User: The target is a DUF600 family protein from Novosphingobium.

Target sequence: MGSSDSADRQSNYRRIVDIIDEFVESDGKIFSYCMADDGFVSIAVYSEEGDHILRHDMLDKLSDPVLDAWYAEPKGKRWEYFELIINDADFTFDFTYPGEFDPDEGWSDRETRLLEKNLGRKPVDYGSAEGWVYPE

Starting minibinder: RKRLPERDRRLIIRLLQKVGEGDYEEAEEIAAQLSESNVKIAIRALRHGVRGNPDNVEFYAPEEQ

A model of the two together, with the target as the first chain:
């Protein structure tokens, strides 16, 4: 067994799913995009709400468990980011590692591309008083 | 895991925003207010393409050697 065995690492990702299930009330698909490195984490969580997408502020709840999962991976084998889809009782993680992505694509552009890939081109409700943000 | 104090977090976010705006003079002035450790964290975020006003980012004390 290394510094963390496979079952322990798998439980870290289950914890992330369990937290999202607890705090995101949705009948549609849920998509999360999380990025991490030594000393920081970035978290985005979206749910499909029929004709639109709702962004959920999950930073405070997910920052620790996401970073814990990242540090539990062996050094040199840690992911750059993951895409998580939760659909009813099922979930799927898709991990992207250093060297597997376009280094010239900005963080915001990647998030938009991944959101559209996973939940489609729909207006996004960020909770702003200015209303929904429509795809171009 | 130990999250950075809010003051440090805000400074790192402002640094990233100024880099994203191309205001490198102000970015340098902000970097001078940060510890070497916090500058390294900011550089890692920049390497990952984080710019502007990242509402979705949290910062932590790095894991030590």
């Amino acid at each position: 067994m290394g510094s963390s065995d496979s079952a322990d690492r798998q439980s870290n990702y289950r914890r992330i799913v369990d937290i999202i299930d607890e705090f995101v009330e949705s009948d549609g698909k849920i998509f999360s995009y999380c990025m991490a490195d030594d000393g920081f984490v970035s978290i985005a969580v979206y749910s499909e709400e029929g004709d639109h997408i709702l962004r959920h502020d999950m930073l405070d709840k997910l920052s620790d468990p996401v970073l814990d999962a990242w540090y539990a991976e062996p050094k040199g084998k840690r992911w750059e980011y993951f895409e998580l889809i939760i659909n009813d009782a099922d979930f799927t993680f898709d991990f992207t590692y250093p060297g597997e992505f376009d280094p010239d694509e900005g963080w915001s552009d990647r998030e938009t591309r991944l959101l559209e890939k996973n939940l489609g081109r729909k207006p996004v409700d960020y909770g702003s008083a200015e209303g929904w943000v429509y795809p171009e | 895991r130990k999250r950075l104090p809010e003051r440090d977090r805000r400074l790192i976010i402002r640094l990233l925003q100024k880099v994203g705006e191309g205001d490198y003079e102000e970015a340098e002035e902000i970097a001078a207010q940060l510890s070497e450790s916090n500058v390294k964290i900011a550089i890692r975020a920049l390497r990952h393409g984080v710019r502007g006003n990242p509402d979705n980012v949290e910062f932590y004390a790095p894991e030590e050697q």

Every structure and effect on binding here is computed rather than measured. Does mutating the binder from R to N at position 44 leave predicted binding unchanged?

Model: No, it goes down. R44, in the binder's third helix, forms a salt bridge with target D38. Asparagine keeps a hydrogen bond to that residue's backbone and adds one to target D37, but the missing positive charge probably matters beside these acids.

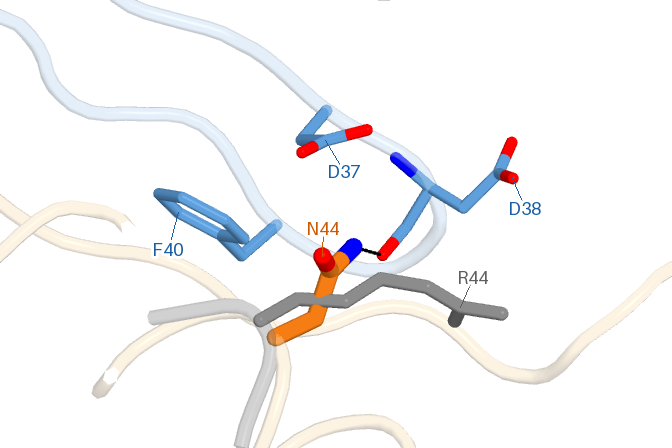
R to N at position 44 beside target D37 and D38, with the old side chain gray, the new one orange and target residues blue. These views use one predicted model apiece and draw its polar contacts as dashes; a bond that most other predictions lack is treated as absent in the text.

User: Does Y to E at position 60 make the binder less effective in the predictions?

Model: Yes, far less. The binder's loop residue Y60 lies against target G39, S63, D64 and L67, hydrogen-bonding to S63 and D64. Glutamate keeps the backbone pairing with G39 but loses those other bonds and brings a negative charge near D64, which likely repels it.

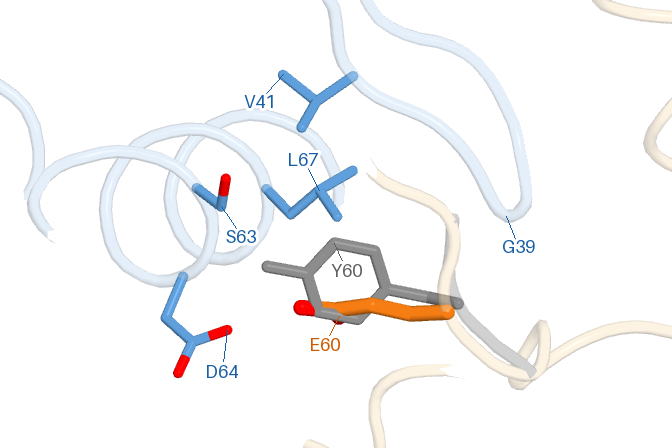
Y to E at position 60, with target G39, S63, D64 and L67.

User: How would you classify R to W at position 44 for predicted affinity?

Model: Strongly affinity-reducing. Tryptophan spreads over target M35, D37 and F40, but that surface apparently cannot replace arginine's salt bridge and hydrogen bond to D38.

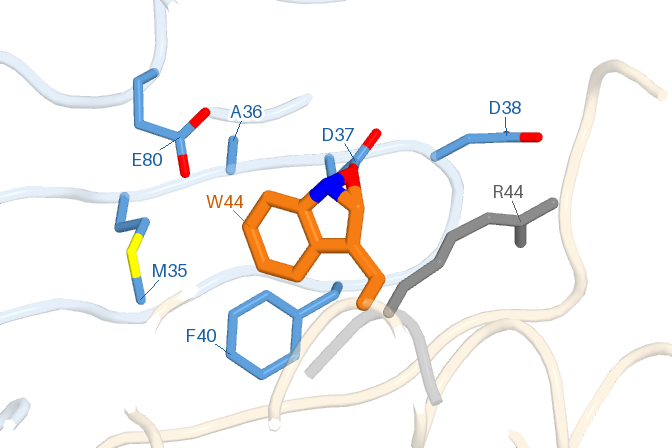
R to W at position 44, with target M35, D37, D38 and F40.

User: Do R to M at position 1 and V to F at position 57 together leave modelled binding unchanged?

Model: No, it falls. Phenylalanine, on the binder's strand, rests against target M35, F40, S42 and W107, where valine made only glancing contacts. Methionine stays against target Y71 but gives up arginine's salt bridge to D68. That loss may outweigh the added contact, though neither mutation is isolated.

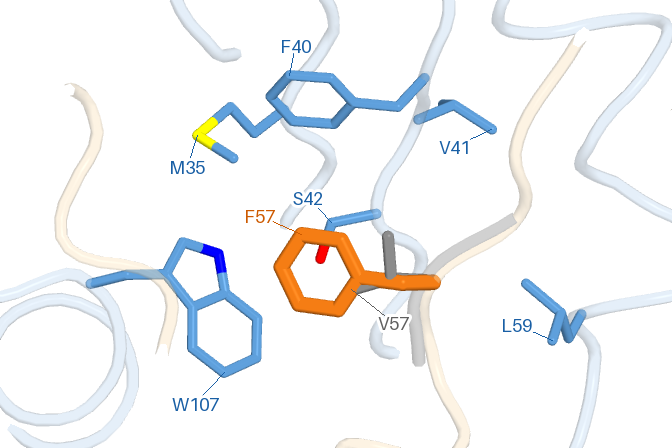
V to F at position 57, with target M35, F40, S42 and W107.

User: Is the binder predicted to be less effective with R to H at position 44?

Model: Yes, much less. Histidine still hydrogen-bonds to the backbone of target D38, but it is shorter and mostly uncharged, and the salt bridge again disappears.

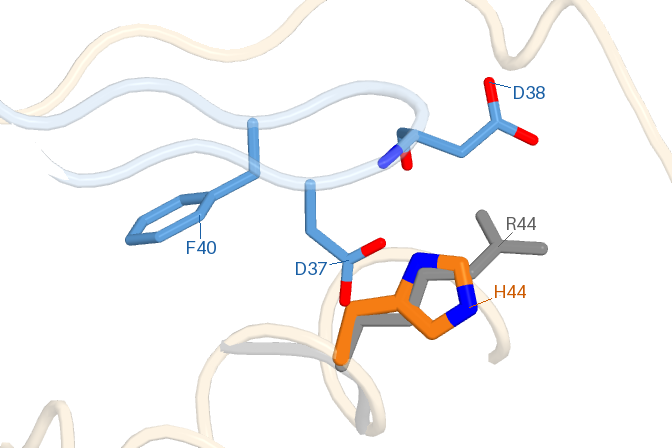
R to H at position 44, with target D37, D38 and F40.

User: Is H to I at position 48 expected to enhance affinity, reduce it or be neutral?

Model: To reduce it. At this spot in the binder's third helix, isoleucine retains contact with target M35, F40 and E80 but loses histidine's hydrogen bonds to D37 and E80. A bulky nonpolar group may sit poorly beside those acids.

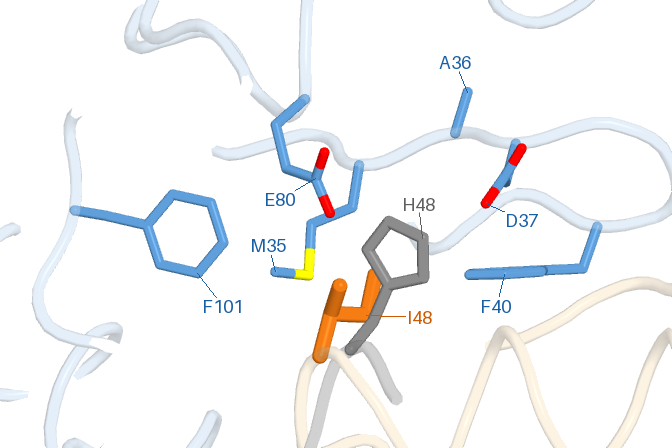
H to I at position 48, with target M35, D37, F40 and E80.

User: Does predicted binding stay the same with E to Q at position 58 plus P to L at position 62?

Model: No, it rises, making this mutant the best design so far. Glutamine preserves the strand's backbone pairing with target V41 and its contacts with L59 and S63, while shedding a negative charge near an acidic surface. Leucine, in the following loop, leans on target D38, which proline only grazed. Either could be responsible.

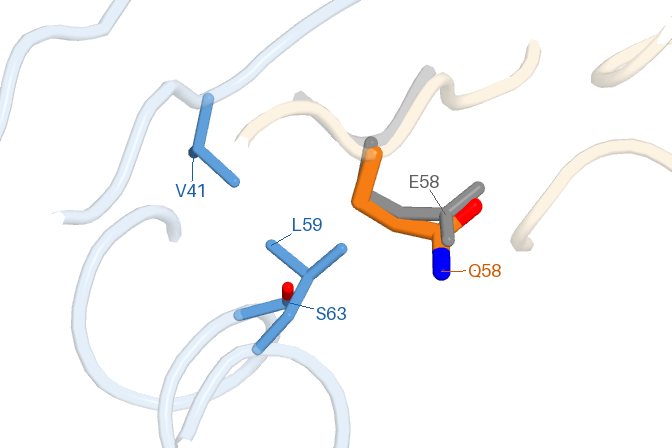
E to Q at position 58, with target V41, L59 and S63.

User: On that new design, does H to A at position 48 weaken modelled binding?

Model: No, it strengthens it, and the mutation is carried forward. Alanine gives up the hydrogen bonds to target D37 and E80 and touches just M35, while binder V57 settles against target F40. Those bonds are evidently dispensable, so isoleucine's problem may have been its bulk.

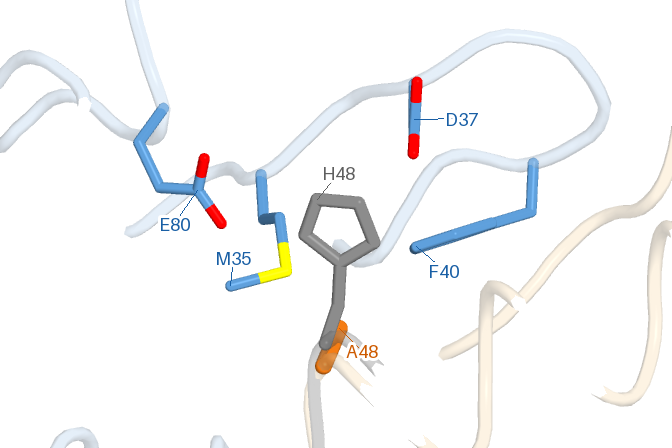
H to A at position 48, with target M35, D37, F40 and E80.

User: How do the predictions classify V to I at position 57 with E to R at position 63?

Model: As strongly affinity-reducing. Isoleucine loses valine's contact with target F40, while arginine, in the binder's last loop, lies closer against target Y71 than glutamate did. The lost F40 contact is a plausible cause, but the pair leaves that open.

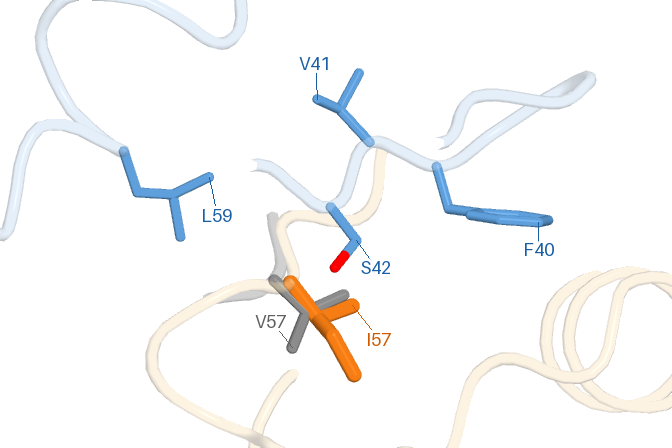
V to I at position 57, with target F40, V41, S42 and L59.

User: Does R to Y at position 1 leave computed binding unchanged?

Model: No, it drops sharply. Tyrosine keeps the contacts with target L67 and Y71 and hydrogen-bonds to D64 and D68, but the salt bridge to D68 is gone. As with methionine, this suggests the binder's first residue benefits from a positive charge.

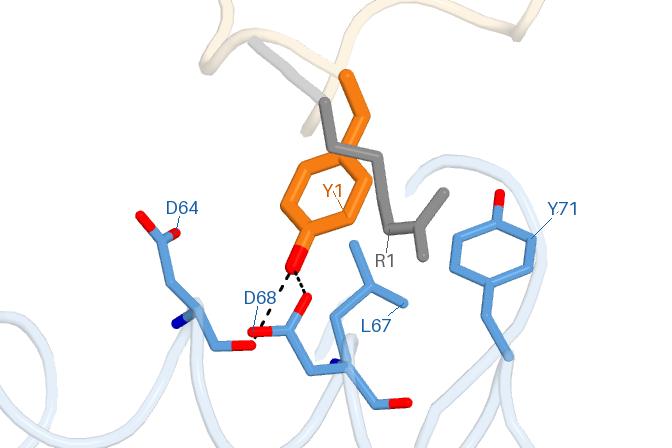
R to Y at position 1, with target D64, L67, D68 and Y71.

User: Does A to P at position 61 make the binder less effective, as modelled?

Model: No, more effective, and this becomes the best design so far. Alanine had no stable target contact, and proline only brushes target D38. However, the backbones of binder E63 and E64 now hydrogen-bond to D38, so proline may hold the loop in a favorable shape.

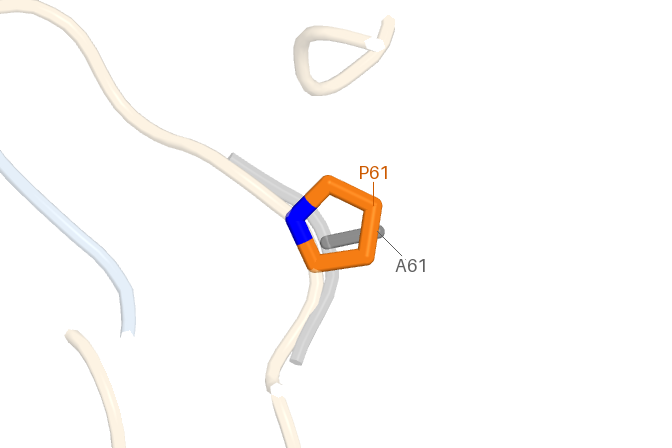
A to P at position 61, with no target residue close enough to draw.

User: What is the predicted class of E to R at position 63 alone?

Model: Roughly neutral, so glutamate stays. Both residues hydrogen-bond to target D38 through their backbone and rest against Y71, which seems not to depend on charge. This points toward isoleucine as the problem in the earlier pair, although the binder's loop has since changed.

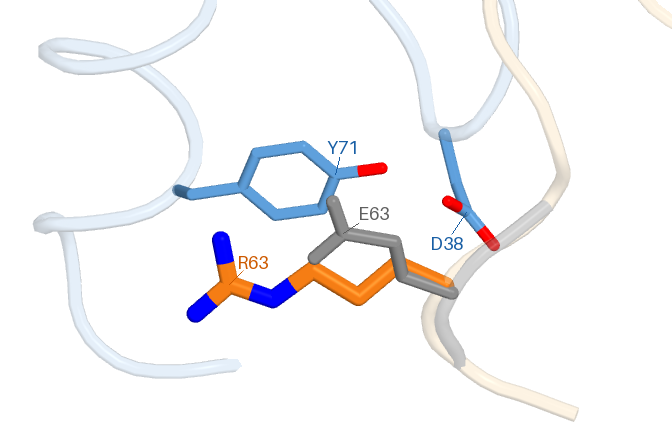
E to R at position 63, with target D38 and Y71.

User: Do R to M at position 44 and A to L at position 45 leave expected binding unchanged?

Model: No, it falls steeply. Methionine trades the bonds to target D38 for contact with D37 and F40, and leucine meets F40 as alanine did. The helix also loses its contacts with target G39 and M35. Both the lost charge and crowding could contribute.

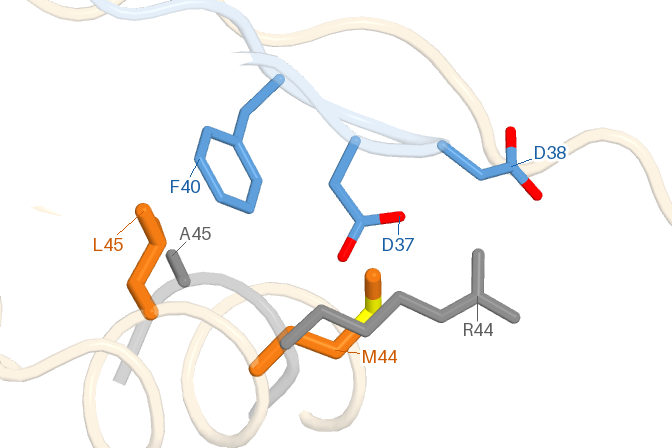
R to M at position 44 and A to L at position 45, with target D37, D38 and F40.

User: Does D to S at position 55 reduce the binder's predicted effectiveness?

Model: No, it is about equally effective, and aspartate stays. Serine keeps this loop's backbone hydrogen bond to target R55 and removes a negative charge near target D57. That repulsion apparently costs little.

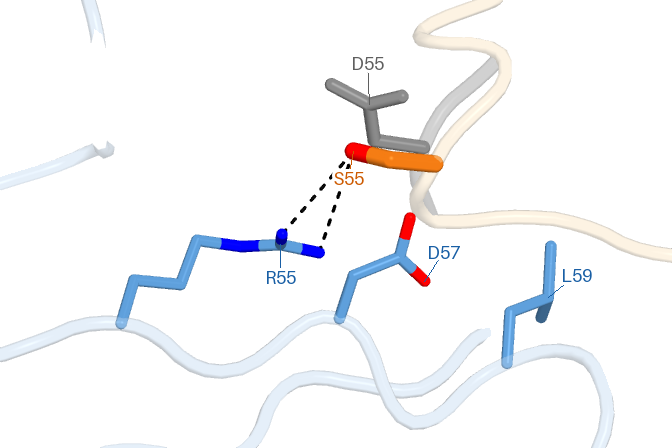
D to S at position 55, with target R55 and D57.

User: Where does L to A at position 62 fall in predicted affinity?

Model: About neutral, so leucine remains. Alanine only skims target D38, so leucine's contact there seems unimportant. The earlier paired gain may owe more to binder Q58 or to removing the proline.

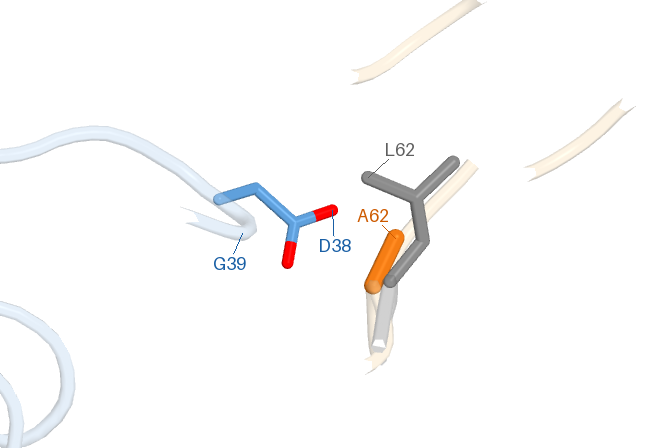
L to A at position 62, with target D38 and G39.

User: Is modelled binding unchanged by Y to T at position 60?

Model: No, it goes down. Threonine keeps the backbone pairing with target G39 and contact with L67, but loses the hydrogen bonds to S63 and D64. With no negative charge added this time, tyrosine's reach and hydroxyl look valuable in themselves.

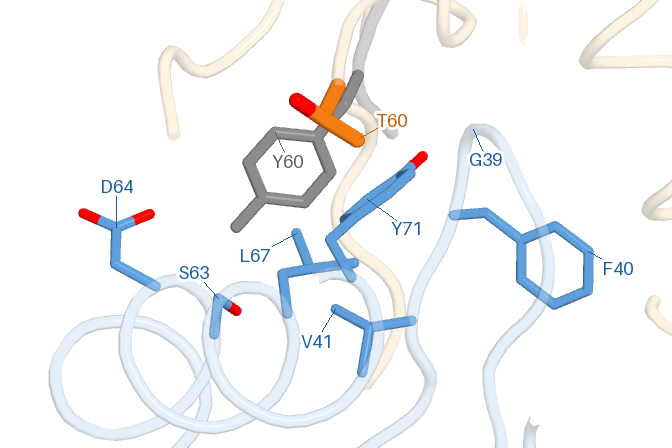
Y to T at position 60, with target G39, S63, D64 and L67.

User: Is A to K at position 45 predicted to make the binder less effective?

Model: Yes, by a wide margin. Lysine still meets target F40, but binder D55 and N56 lose backbone hydrogen bonds to target R55 and S42. A long side chain against that ring may disturb how the binder sits.

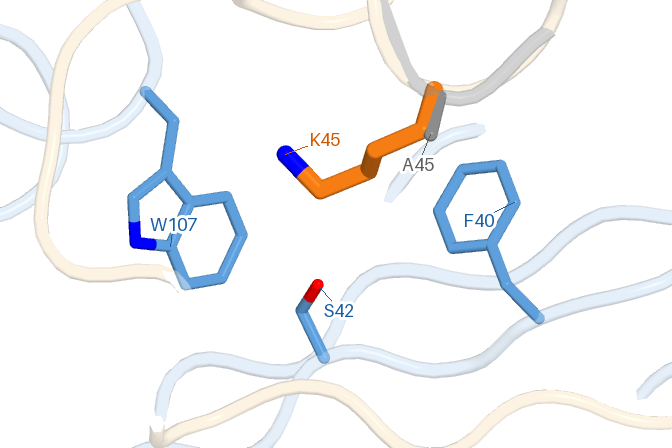
A to K at position 45, with target F40, S42 and W107.

User: How would you classify A to R at position 48 with V to I at position 57?

Model: As affinity-reducing in the predictions. Arginine gains salt bridges to target D37 and E80, while isoleucine again loses contact with target F40. The cost could come from that loss, from bulk at position 48, or both.

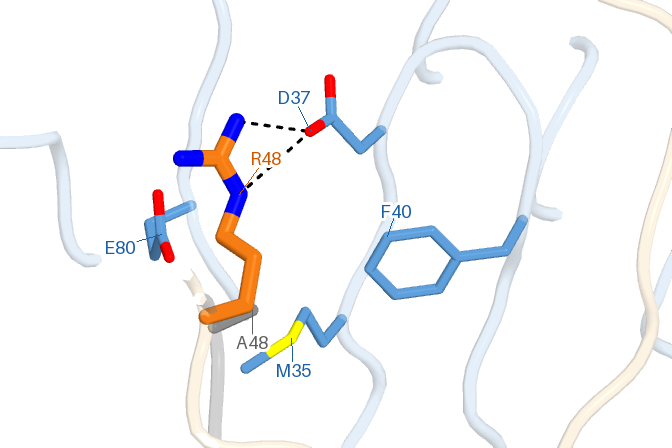
A to R at position 48, with target M35, D37, F40 and E80.

User: Which design is best overall, and what does this target want?

Model: The best carries H to A at position 48, E to Q at position 58, A to P at position 61 and P to L at position 62. It is predicted to bind far better than the start, with a confidently modelled interface.

Final sequence: RKRLPERDRRLIIRLLQKVGEGDYEEAEEIAAQLSESNVKIAIRALRAGVRGNPDNVQFYPLEEQ

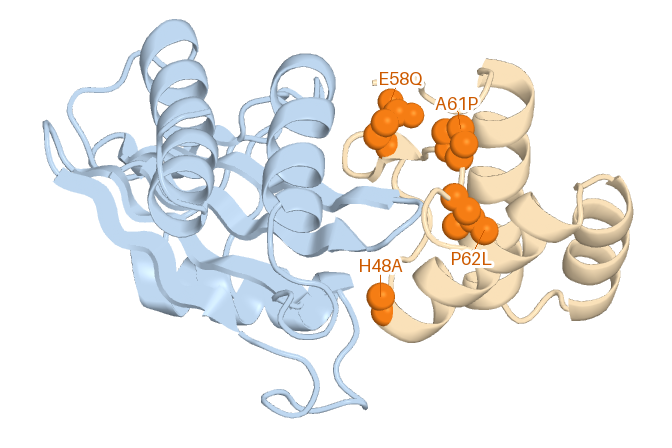
The final complex, with the target pale blue, the binder pale orange and the changed side chains as orange spheres.

The predictions favor arginine at binder positions 1 and 44, pairing with target D68 and D38, and tyrosine at 60, reaching target S63, D64 and L67. Binder R3 also forms salt bridges, to target D60 and D64, but is untested.

They favor alanine at binder positions 45 and 48, facing target F40 and M35, and valine at 57 against F40, though 57 is only varied in pairs. Backbone bonds from binder N56, Q58 and Y60 follow the target's edge from I43 to G39, and proline at 61 appears to help the adjoining loop engage D38. Binder positions 55, 62 and 63 tolerate the single substitutions tried.

The predictions argue against removing the charge at 1 or 44, replacing the tyrosine at 60, especially with an acid, and adding bulk around target F40.